The target is a DUF1801 domain-containing protein from Bacteroidota. Its binding site consists mostly of helical surface, rich in glutamate, together with neighbouring loops and one strand residue. The binder is an antibody Fv, with VH and VL each numbered sequentially rather than by an antibody numbering scheme.

Target sequence: MNEALTGFYFQKTEPQQSCLLALRDIILNCHNSIEETLNYGMPLFTYKGKRLCYLWVDKKTQWPYILIVDGDKISHHALQTGNRARMKILPVDPNTDIQIEIIEEIMELAVSYKK

Starting design: VH: DVQLQESGPSLVKPSQTLSLTCSVTGDDFDSEIWSWIRKFPGNRLEYMGYVSVSGRARYNPSLKSRISITRDTSKNQYYLDLNSVTTEDTATYYCANYDLEYWGQGTLVTVSA VL: DIVLTQSPATLSVTPGNSVSLSCRASQSISDDLHWYQQKSHESPRLLIKAASDRMSGIPSRFSGSGSGTDFTLSINSVETEDFGMYFCQQNYESPFTFGGGTKLEIK

The two are predicted to dock like this:
Amino acid sequence: MNEALTGFYFQKTEPQQSCLLALRDIILNCHNSIEETLNYGMPLFTYKGKRLCYLWVDKKTQWPYILIVDGDKISHHALQTGNRARMKILPVDPNTDIQIEIIEEIMELAVSYKK
Amino acid sequence: DVQLQESGPSLVKPSQTLSLTCSVTGDDFDSEIWSWIRKFPGNRLEYMGYVSVSGRARYNPSLKSRISITRDTSKNQYYLDLNSVTTEDTATYYCANYDLEYWGQGTLVTVSA
Amino acid sequence: DIVLTQSPATLSVTPGNSVSLSCRASQSISDDLHWYQQKSHESPRLLIKAASDRMSGIPSRFSGSGSGTDFTLSINSVETEDFGMYFCQQNYESPFTFGGGTKLEIK
């Protein structure tokens, strides 16, 4: 983890910090070719150079969320569109146990559409 | 283009394990999610499960712990094992990608004593 | 499990006429409903993805509509090669499920 990413994660307060770090680990473990960088001040995860998702925090709810770049290609009950044309979000309640299987399902789908 | 081919026995005795192989050509095997589907007599289709890009498999709960789906990325093959079969497992078995856009030709497996 | 109910079970039609096939989901599945054709001794063929997105190579006489719980596959001016089974399928929530099918047959 480089200095910029360390700055992003460790400037967050609990429970956001632990939740974001756990989400990071889950995303990176979905495939060995997933890489992380900082883009527009957000952690960006790529698969073979192509953008998969970002991590961010919703300003109103204060919940972490995963922003799925190819949301329009993915069918899953846990994804929310909101006002976005292509991207979808997976909100994550930082005060409850993370639903790892749901995140794994969605990230594995995201990878499969990056051919 | 993507091509899928099922292979394995056409006859299996009750209580044995049904084992099938799907061979895939024409695509990036390790970046795709691969599925098994079966069609019973009477035209009922059942989605059995898949093996994902991580190598994890996910299964239809109706098959409980009898099913295993695995892959070998070095051979561009993935596999179905169905344990403790009964005559109710008689069906045509298909391999397919996750979106069910590309299908194998199907293989009829009969479970009979 | 999400139940997909297809109706009618059998639909008899004279070539040249138009038909509509229904698929109803037991709960909202957004637009995550897909339509397949299966002819005798063939594998299923994906016709329509995501309720309305016709696949490449599928004739324009096929169209899909609906969202939520009620979905329709329409075939304008049925041709003789269209006879066979039609299935709907959802991938909104595991386990993924198929409808029971509609048999399209010559009248």
């Amino acid at each position: 983890m480089n200095e910029a990413l360390t700055g992003f994660y460790f400037q967050k307060t609990e429970p956001q910090q632990s939740c974001l770090l756990a989400l990071r680990d889950i995303i990176l473990n979905c495939h060995n070719s997933i890489e992380e960088t900082l883009n527009y001040g957000m952690p960006l995860f790529t698969y073979k150079g192509k953008r998969l998702c970002y991590l961010w925090v919703d300003k109103k709810t204060q919940w972490p969320y995963i922003l799925i770049v190819d949301g329009d290609k993915i069918s899953h009950h846990a994804l929310q569109t909101g006002n976005r044309a292509r991207m979808k979000i997976l909100p994550v309640d930082p005060n409850t146990d993370i639903q790892i299987e749901i995140i794994e399902e969605i990230m594995e789908l995201a990878v499969s559409y990056k051919k | 283009d993507v091509q899928l081919q099922e292979s394995g026995p056409s006859l299996v005795k009750p209580s044995q394990t049904l084992s099938l192989t799907c061979s895939v050509t024409g695509d990036d095997f390790d970046s795709e999610i691969w599925s098994w589907i079966r069609k019973f007599p009477g035209n009922r289709l059942e989605y059995m499960g898949y093996v994902s890009v991580s190598g994890r498999a996910r299964y239809n709960p109706s098959l409980k712990s009898r099913i295993s789906i695995t892959r070998d990325t070095s051979k561009n093959q993935y596999y179905l094992d169905l344990n403790s079969v009964t005559t109710e497992d008689t069906a045509t078995y298909y391999c397919a990608n996750y979106d069910l856009e590309y299908w194998g030709q199907g293989t009829l497996v009969t479970v009979s004593a | 499990d999400i139940v997909l109910t297809q109706s009618p079970a059998t639909l008899s039609v004279t070539p040249g006429n138009s038909v509509s096939l229904s698929c109803r989901a037991s709960q909202s599945i957004s637009d995550d409903l897909h339509w397949y054709q299966q002819k005798s001794h063939e594998s299923p063929r994906l016709l329509i993805k995501a309720a309305s997105d016709r696949m490449s190579g599928i004739p324009s006489r096929f169209s899909g509509s609906g969202s939520g719980t009620d979905f329709t596959l329409s075939i304008n001016s049925v041709e003789t090669e269209d006879f066979g089974m039609y299935f709907c399928q959802q991938n909104y929530e595991s386990p993924f499920t198929f409808g029971g099918g509609t048999k399209l047959e010559i009248k």

At the outset, VH Arg56 and Arg58 form salt bridges with the target's glutamates, while VH Ser52 and Ser54 hydrogen-bond to its Glu108. VH Ile33, Val53, Tyr98 and Asp99 lie along the target helix from Glu108 to Tyr113, and VL meets the target loop from Ser75 to His77. Each variant is built on, and compared with, the best design so far, termed the incumbent. All structures and changes in binding described here are computed, not measured.

VH D30T is predicted to be highly deleterious. Asp30, in CDR-H1, only grazes target His31 and Lys48, yet with threonine the complex cannot be modelled reliably. Losing a negative charge near the lysine may contribute, but such faint contacts hardly explain so large an effect.

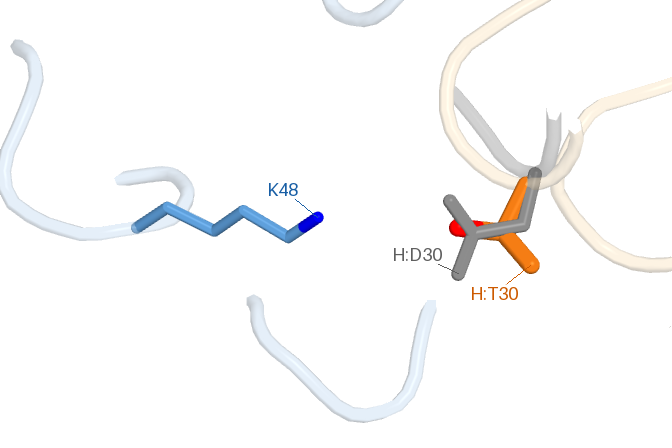
VH D30T beside target Lys48, with the old side chain in gray, the new one in orange and the target in blue. Each close-up shows one of several predicted models, with close polar atoms joined by dashes; some don't hold up in repeat predictions, and the text doesn't count them.

VL N91H is expected to be a much weaker binder. The CDR-L3 asparagine hydrogen-bonds to target Ser75, whereas the histidine variant settles into no dependable arrangement. The larger ring may be unable to fit where the amide does.

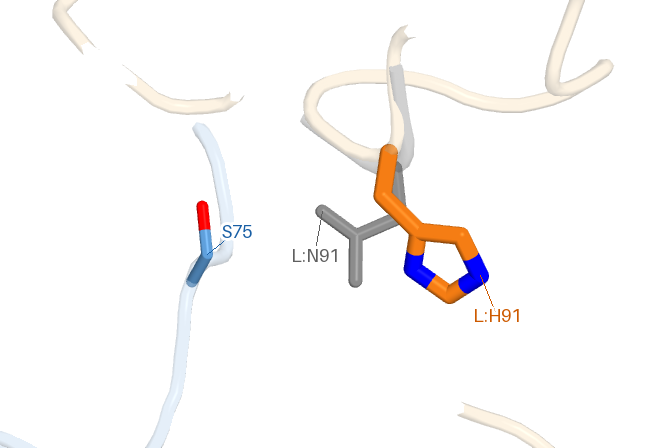
VL N91H with target Ser75.

VH S54G + VL D32I + VL Y92R is predicted to weaken binding severely. In the incumbent, VH Ser54 hydrogen-bonds to target Glu108, VL Asp32 does so to target Ser75, and VL Tyr92 rests against target His77 with a bond between their backbones. Glycine and isoleucine cannot supply the two side-chain hydrogen bonds. No convincing complex emerges, although the loss cannot be assigned to any one mutation.

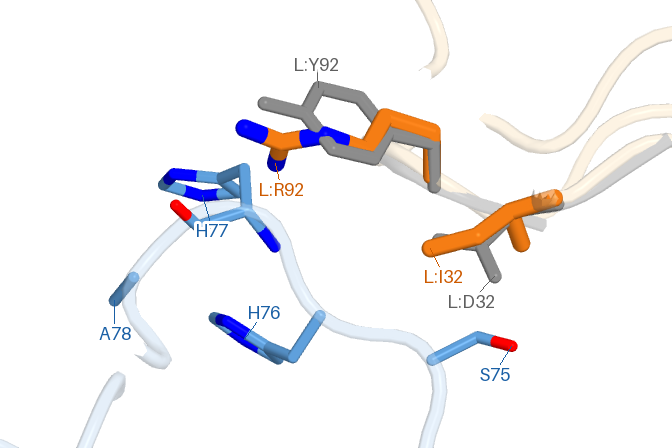
VL Y92R and VL D32I, superposed on the incumbent's pose, with target Ser75, His76, His77 and Ala78.

VL E93Y is predicted to be beneficial. Both glutamate and tyrosine lie against target His77 from this CDR-L3 position, and the adjacent VL Tyr92 now also reaches target His76. An aromatic ring plausibly offers histidine a broader surface than a flexible carboxylate side chain, and the change removes a negative charge from a binder facing an acidic site. This variant becomes the incumbent.

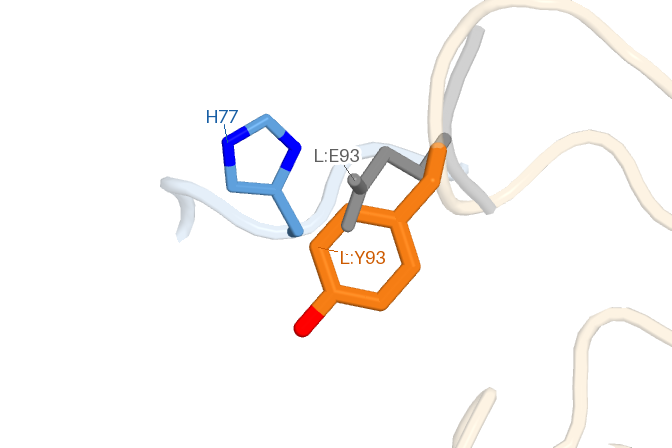
VL E93Y with target His77.

VH Y98H is predicted to be neutral. Histidine takes over the contact that the CDR-H3 tyrosine makes with target Leu109, suggesting that a smaller, more polar ring covers the leucine adequately. The incumbent retains tyrosine.

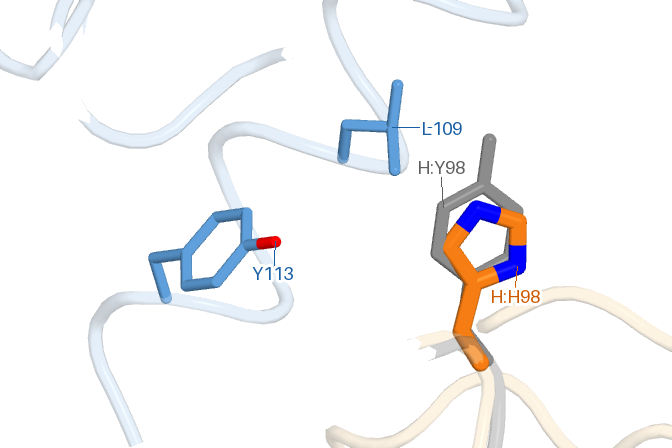
VH Y98H with target Leu109 and Tyr113.

VH Y50F is a far poorer predicted binder. Tyr50, in CDR-H2, has only marginal contact with target Glu105, but removing its hydroxyl leaves the binding mode uncertain. The hydroxyl may suit these acidic surroundings or support nearby binder residues; the direct contacts do not settle the matter.

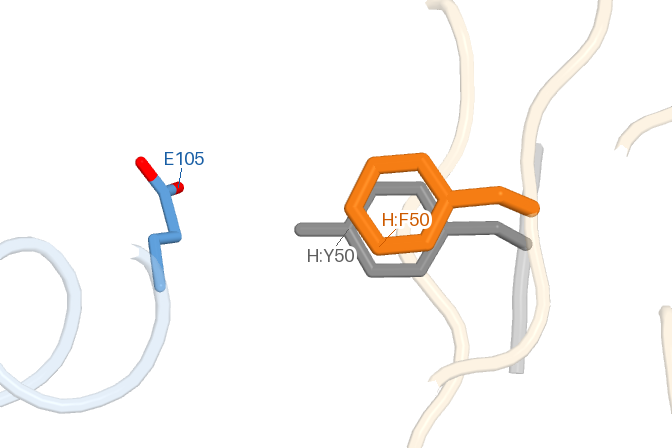
VH Y50F with target Glu105.

VH Y98L is predicted to be tolerated, with no clear gain. Leucine still meets target Leu109, so this contact does not require a ring. The surroundings of target Glu108 rearrange: it gains a hydrogen bond from VH Tyr50 but loses those from VH Ser52 and Ser54, along with its contact with VH Val53. The incumbent is unchanged.

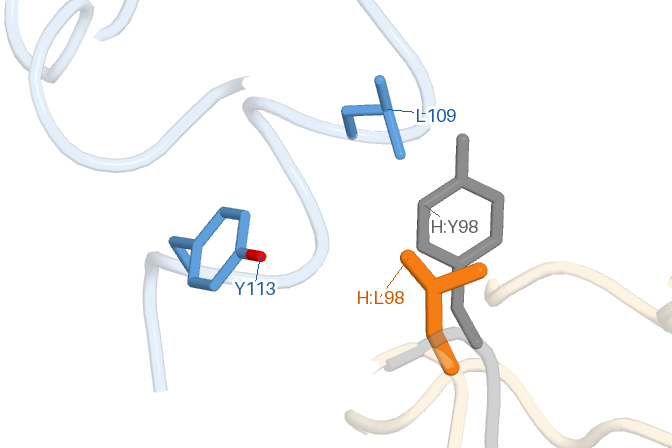
VH Y98L with target Leu109 and Tyr113.

VH Y98F is predicted to be very damaging. Where tyrosine lies against target Leu109, phenylalanine yields no trustworthy model of the complex. The contacts leave this unexplained: histidine and leucine also lack the hydroxyl, and tyrosine shows that a ring of this size fits.

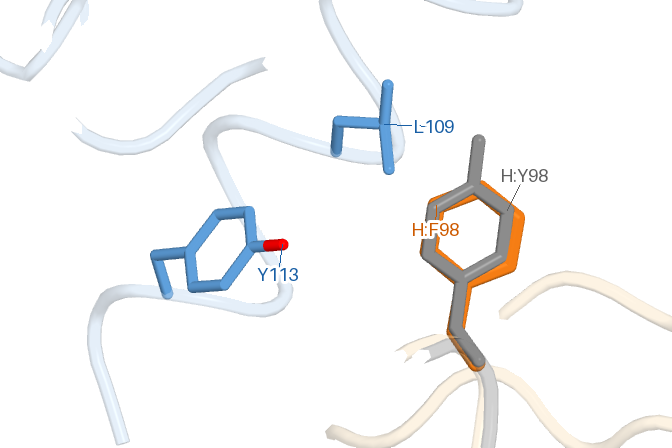
VH Y98F, overlaid on the incumbent's pose, with target Leu109 and Tyr113.

VH R56Y is predicted to weaken binding greatly. This CDR-H2 arginine lies along target Glu104 and forms salt bridges with both it and Glu108. Tyrosine cannot replace that charge pairing, which is the likely reason the variant finds no well-defined position on the target.

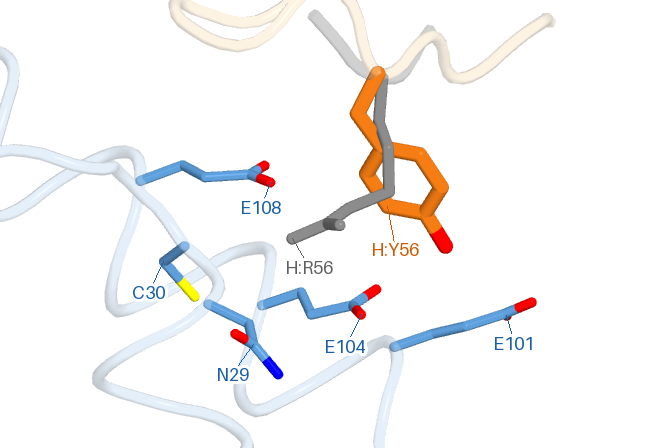
VH R56Y, placed on the incumbent's pose, with target Asn29, Cys30, Glu101, Glu104 and Glu108.

VH S31Y is expected to be a far weaker binder. The small CDR-H1 serine sits against target Tyr47, and with tyrosine in its place the complex is no longer reliably predicted. There may be too little room for a second ring.

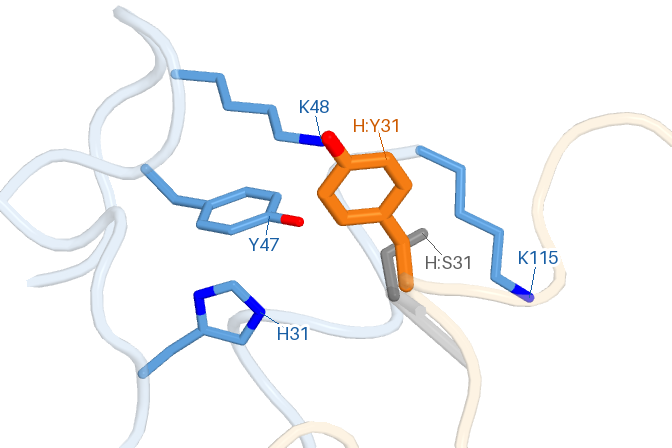
VH S31Y, superposed on the incumbent's pose, with target His31, Tyr47, Lys48 and Lys115.

VH S54N is predicted to strengthen binding. Asparagine preserves the serine's hydrogen bond and close contact with target Glu108, and adds a hydrogen bond to the backbone of target Cys30. VH Arg56 also gains one to the backbone of target Asn29. The longer amide side chain appears to let CDR-H2 engage two parts of the target at once. The mutation joins VL E93Y in the new incumbent.

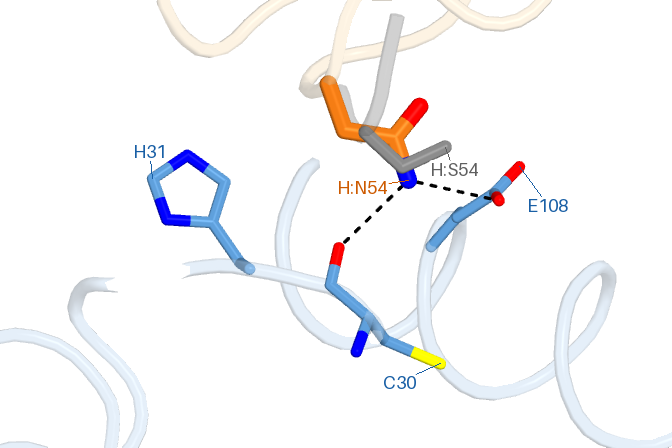
VH S54N with target Cys30, His31 and Glu108.

VL N91D is predicted to be strongly deleterious. In this incumbent Asn91 only brushes target Ser75, yet the similarly sized aspartate gives no credible complex. Since histidine is also disfavoured, the position may need both the shape and the neutrality of an amide, possibly for reasons internal to the antibody.

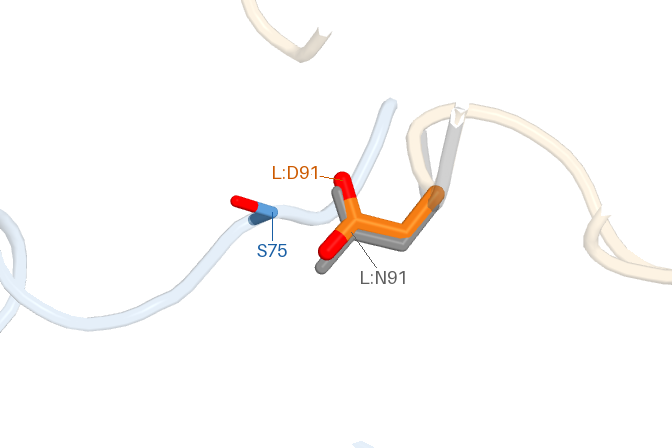
VL N91D, overlaid on the incumbent's pose, with target Ser75.

VH V53P is a much poorer predicted binder. The CDR-H2 valine nestles among target His31, Glu108, Val111 and Ser112, whereas the proline variant cannot be placed with confidence. Proline probably disturbs both this fit and the backbone that presents VH Ser52 and Asn54 to the target.

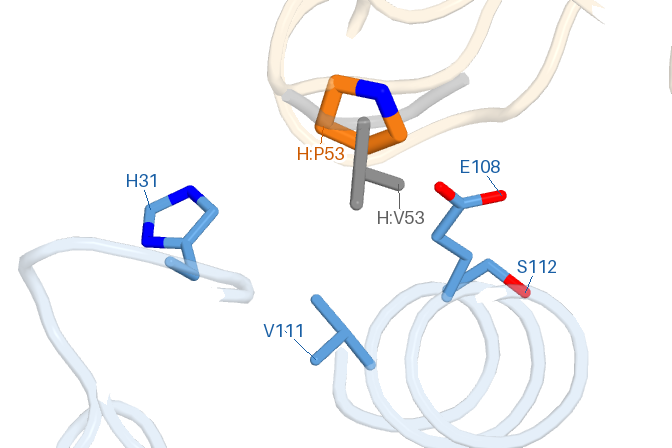
VH V53P with target His31, Glu108, Val111 and Ser112.

VH S31F + I33E + V53P is predicted to be severely damaging. Phenylalanine cannot make the hydrogen bond from Ser31 to target Tyr47, glutamate puts a charge where Ile33 covers target Leu109 and Ser112, and proline again replaces the well-enclosed valine. The resulting complex is ill-defined. V53P is highly unfavourable alone, so little can be concluded about the other two mutations.

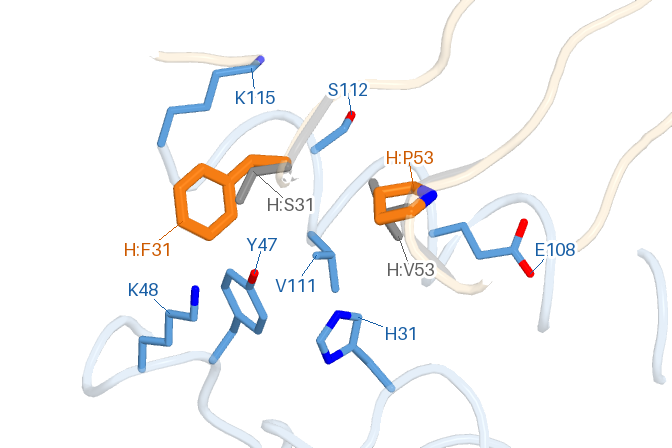
VH V53P and S31F, placed on the incumbent's pose, with target His31, Tyr47, Lys48, Glu108, Val111, Ser112 and Lys115.

VH D28R + I33V + Y98R is expected to be a much weaker binder. Asp28 has no persistent target contact in the incumbent, but Ile33 and Tyr98 both lie against target Leu109. Shortening one and making the other charged may spoil that nonpolar contact. With three mutations and no reliable structure, the cause remains open.

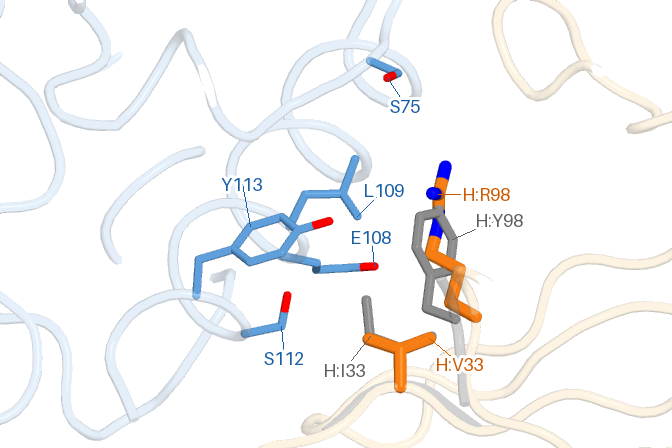
VH Y98R and I33V, superposed on the incumbent's pose, with target Ser75, Glu108, Leu109, Ser112 and Tyr113.

VH E32K + VL D53T + VL Y92F is predicted to be advantageous. VH Glu32 gives up its salt bridge and contact with target Lys115, and the lysine replacing it merely skims target Ser112. VL position 53, in CDR-L2, makes no lasting contact as either residue. VL Phe92 keeps the tyrosine's contacts with target His76 and His77, including the backbone hydrogen bond to the latter. The contacts thus offer no evident source for the gain. A less negative binder may better suit the acidic site, but no mutation can be credited individually. All three pass into the incumbent.

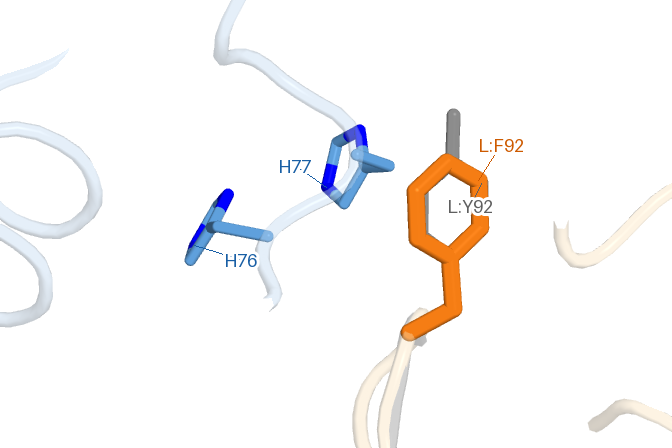
VL Y92F with target His76 and His77.

The best design overall therefore carries VH E32K + S54N and VL D53T + Y92F + E93Y. It is a far better predicted binder than the starting design, and its interface is modelled with confidence.

Final design: VH: DVQLQESGPSLVKPSQTLSLTCSVTGDDFDSKIWSWIRKFPGNRLEYMGYVSVNGRARYNPSLKSRISITRDTSKNQYYLDLNSVTTEDTATYYCANYDLEYWGQGTLVTVSA VL: DIVLTQSPATLSVTPGNSVSLSCRASQSISDDLHWYQQKSHESPRLLIKAASTRMSGIPSRFSGSGSGTDFTLSINSVETEDFGMYFCQQNFYSPFTFGGGTKLEIK

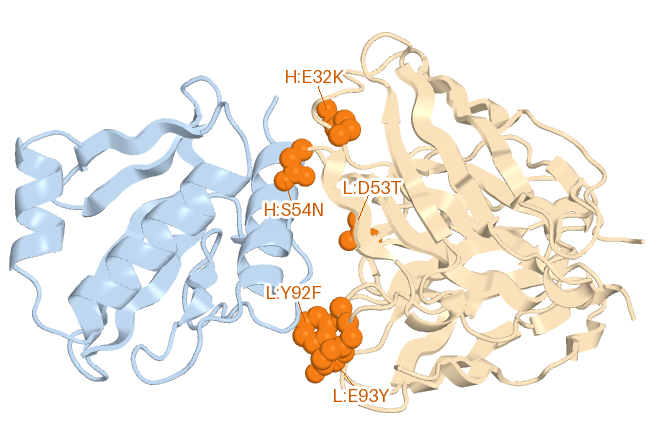
The final complex, with the target in pale blue, the binder in pale orange and the side chains that differ from the start as orange spheres.

For this target, the predictions favour positive charge and hydrogen-bond donors opposite the acidic helix. VH Arg56 and Arg58 pair with target Glu104 and Glu108, VH Ser52 bonds to Glu108, and an amide at VH 54 links that glutamate to the target backbone at Cys30. Beside this network, VH Val53 and Ile33 supply branched nonpolar side chains against target Leu109, Val111 and Ser112. VH 98 can cover the leucine with tyrosine, histidine or leucine, and VH Asp99 hydrogen-bonds to target Tyr113. At the target's histidine loop, the favoured arrangement has aromatic rings at VL 92 and 93, with VL Asp32 bonding to target Ser75.

The predictions argue against removing the charge at VH 56, placing proline at VH 53 or a bulky ring at VH 31, and using phenylalanine at VH 50 or 98. They also favour retaining VH Asp30 and VL Asn91, where slight contact with the target does not imply freedom to mutate.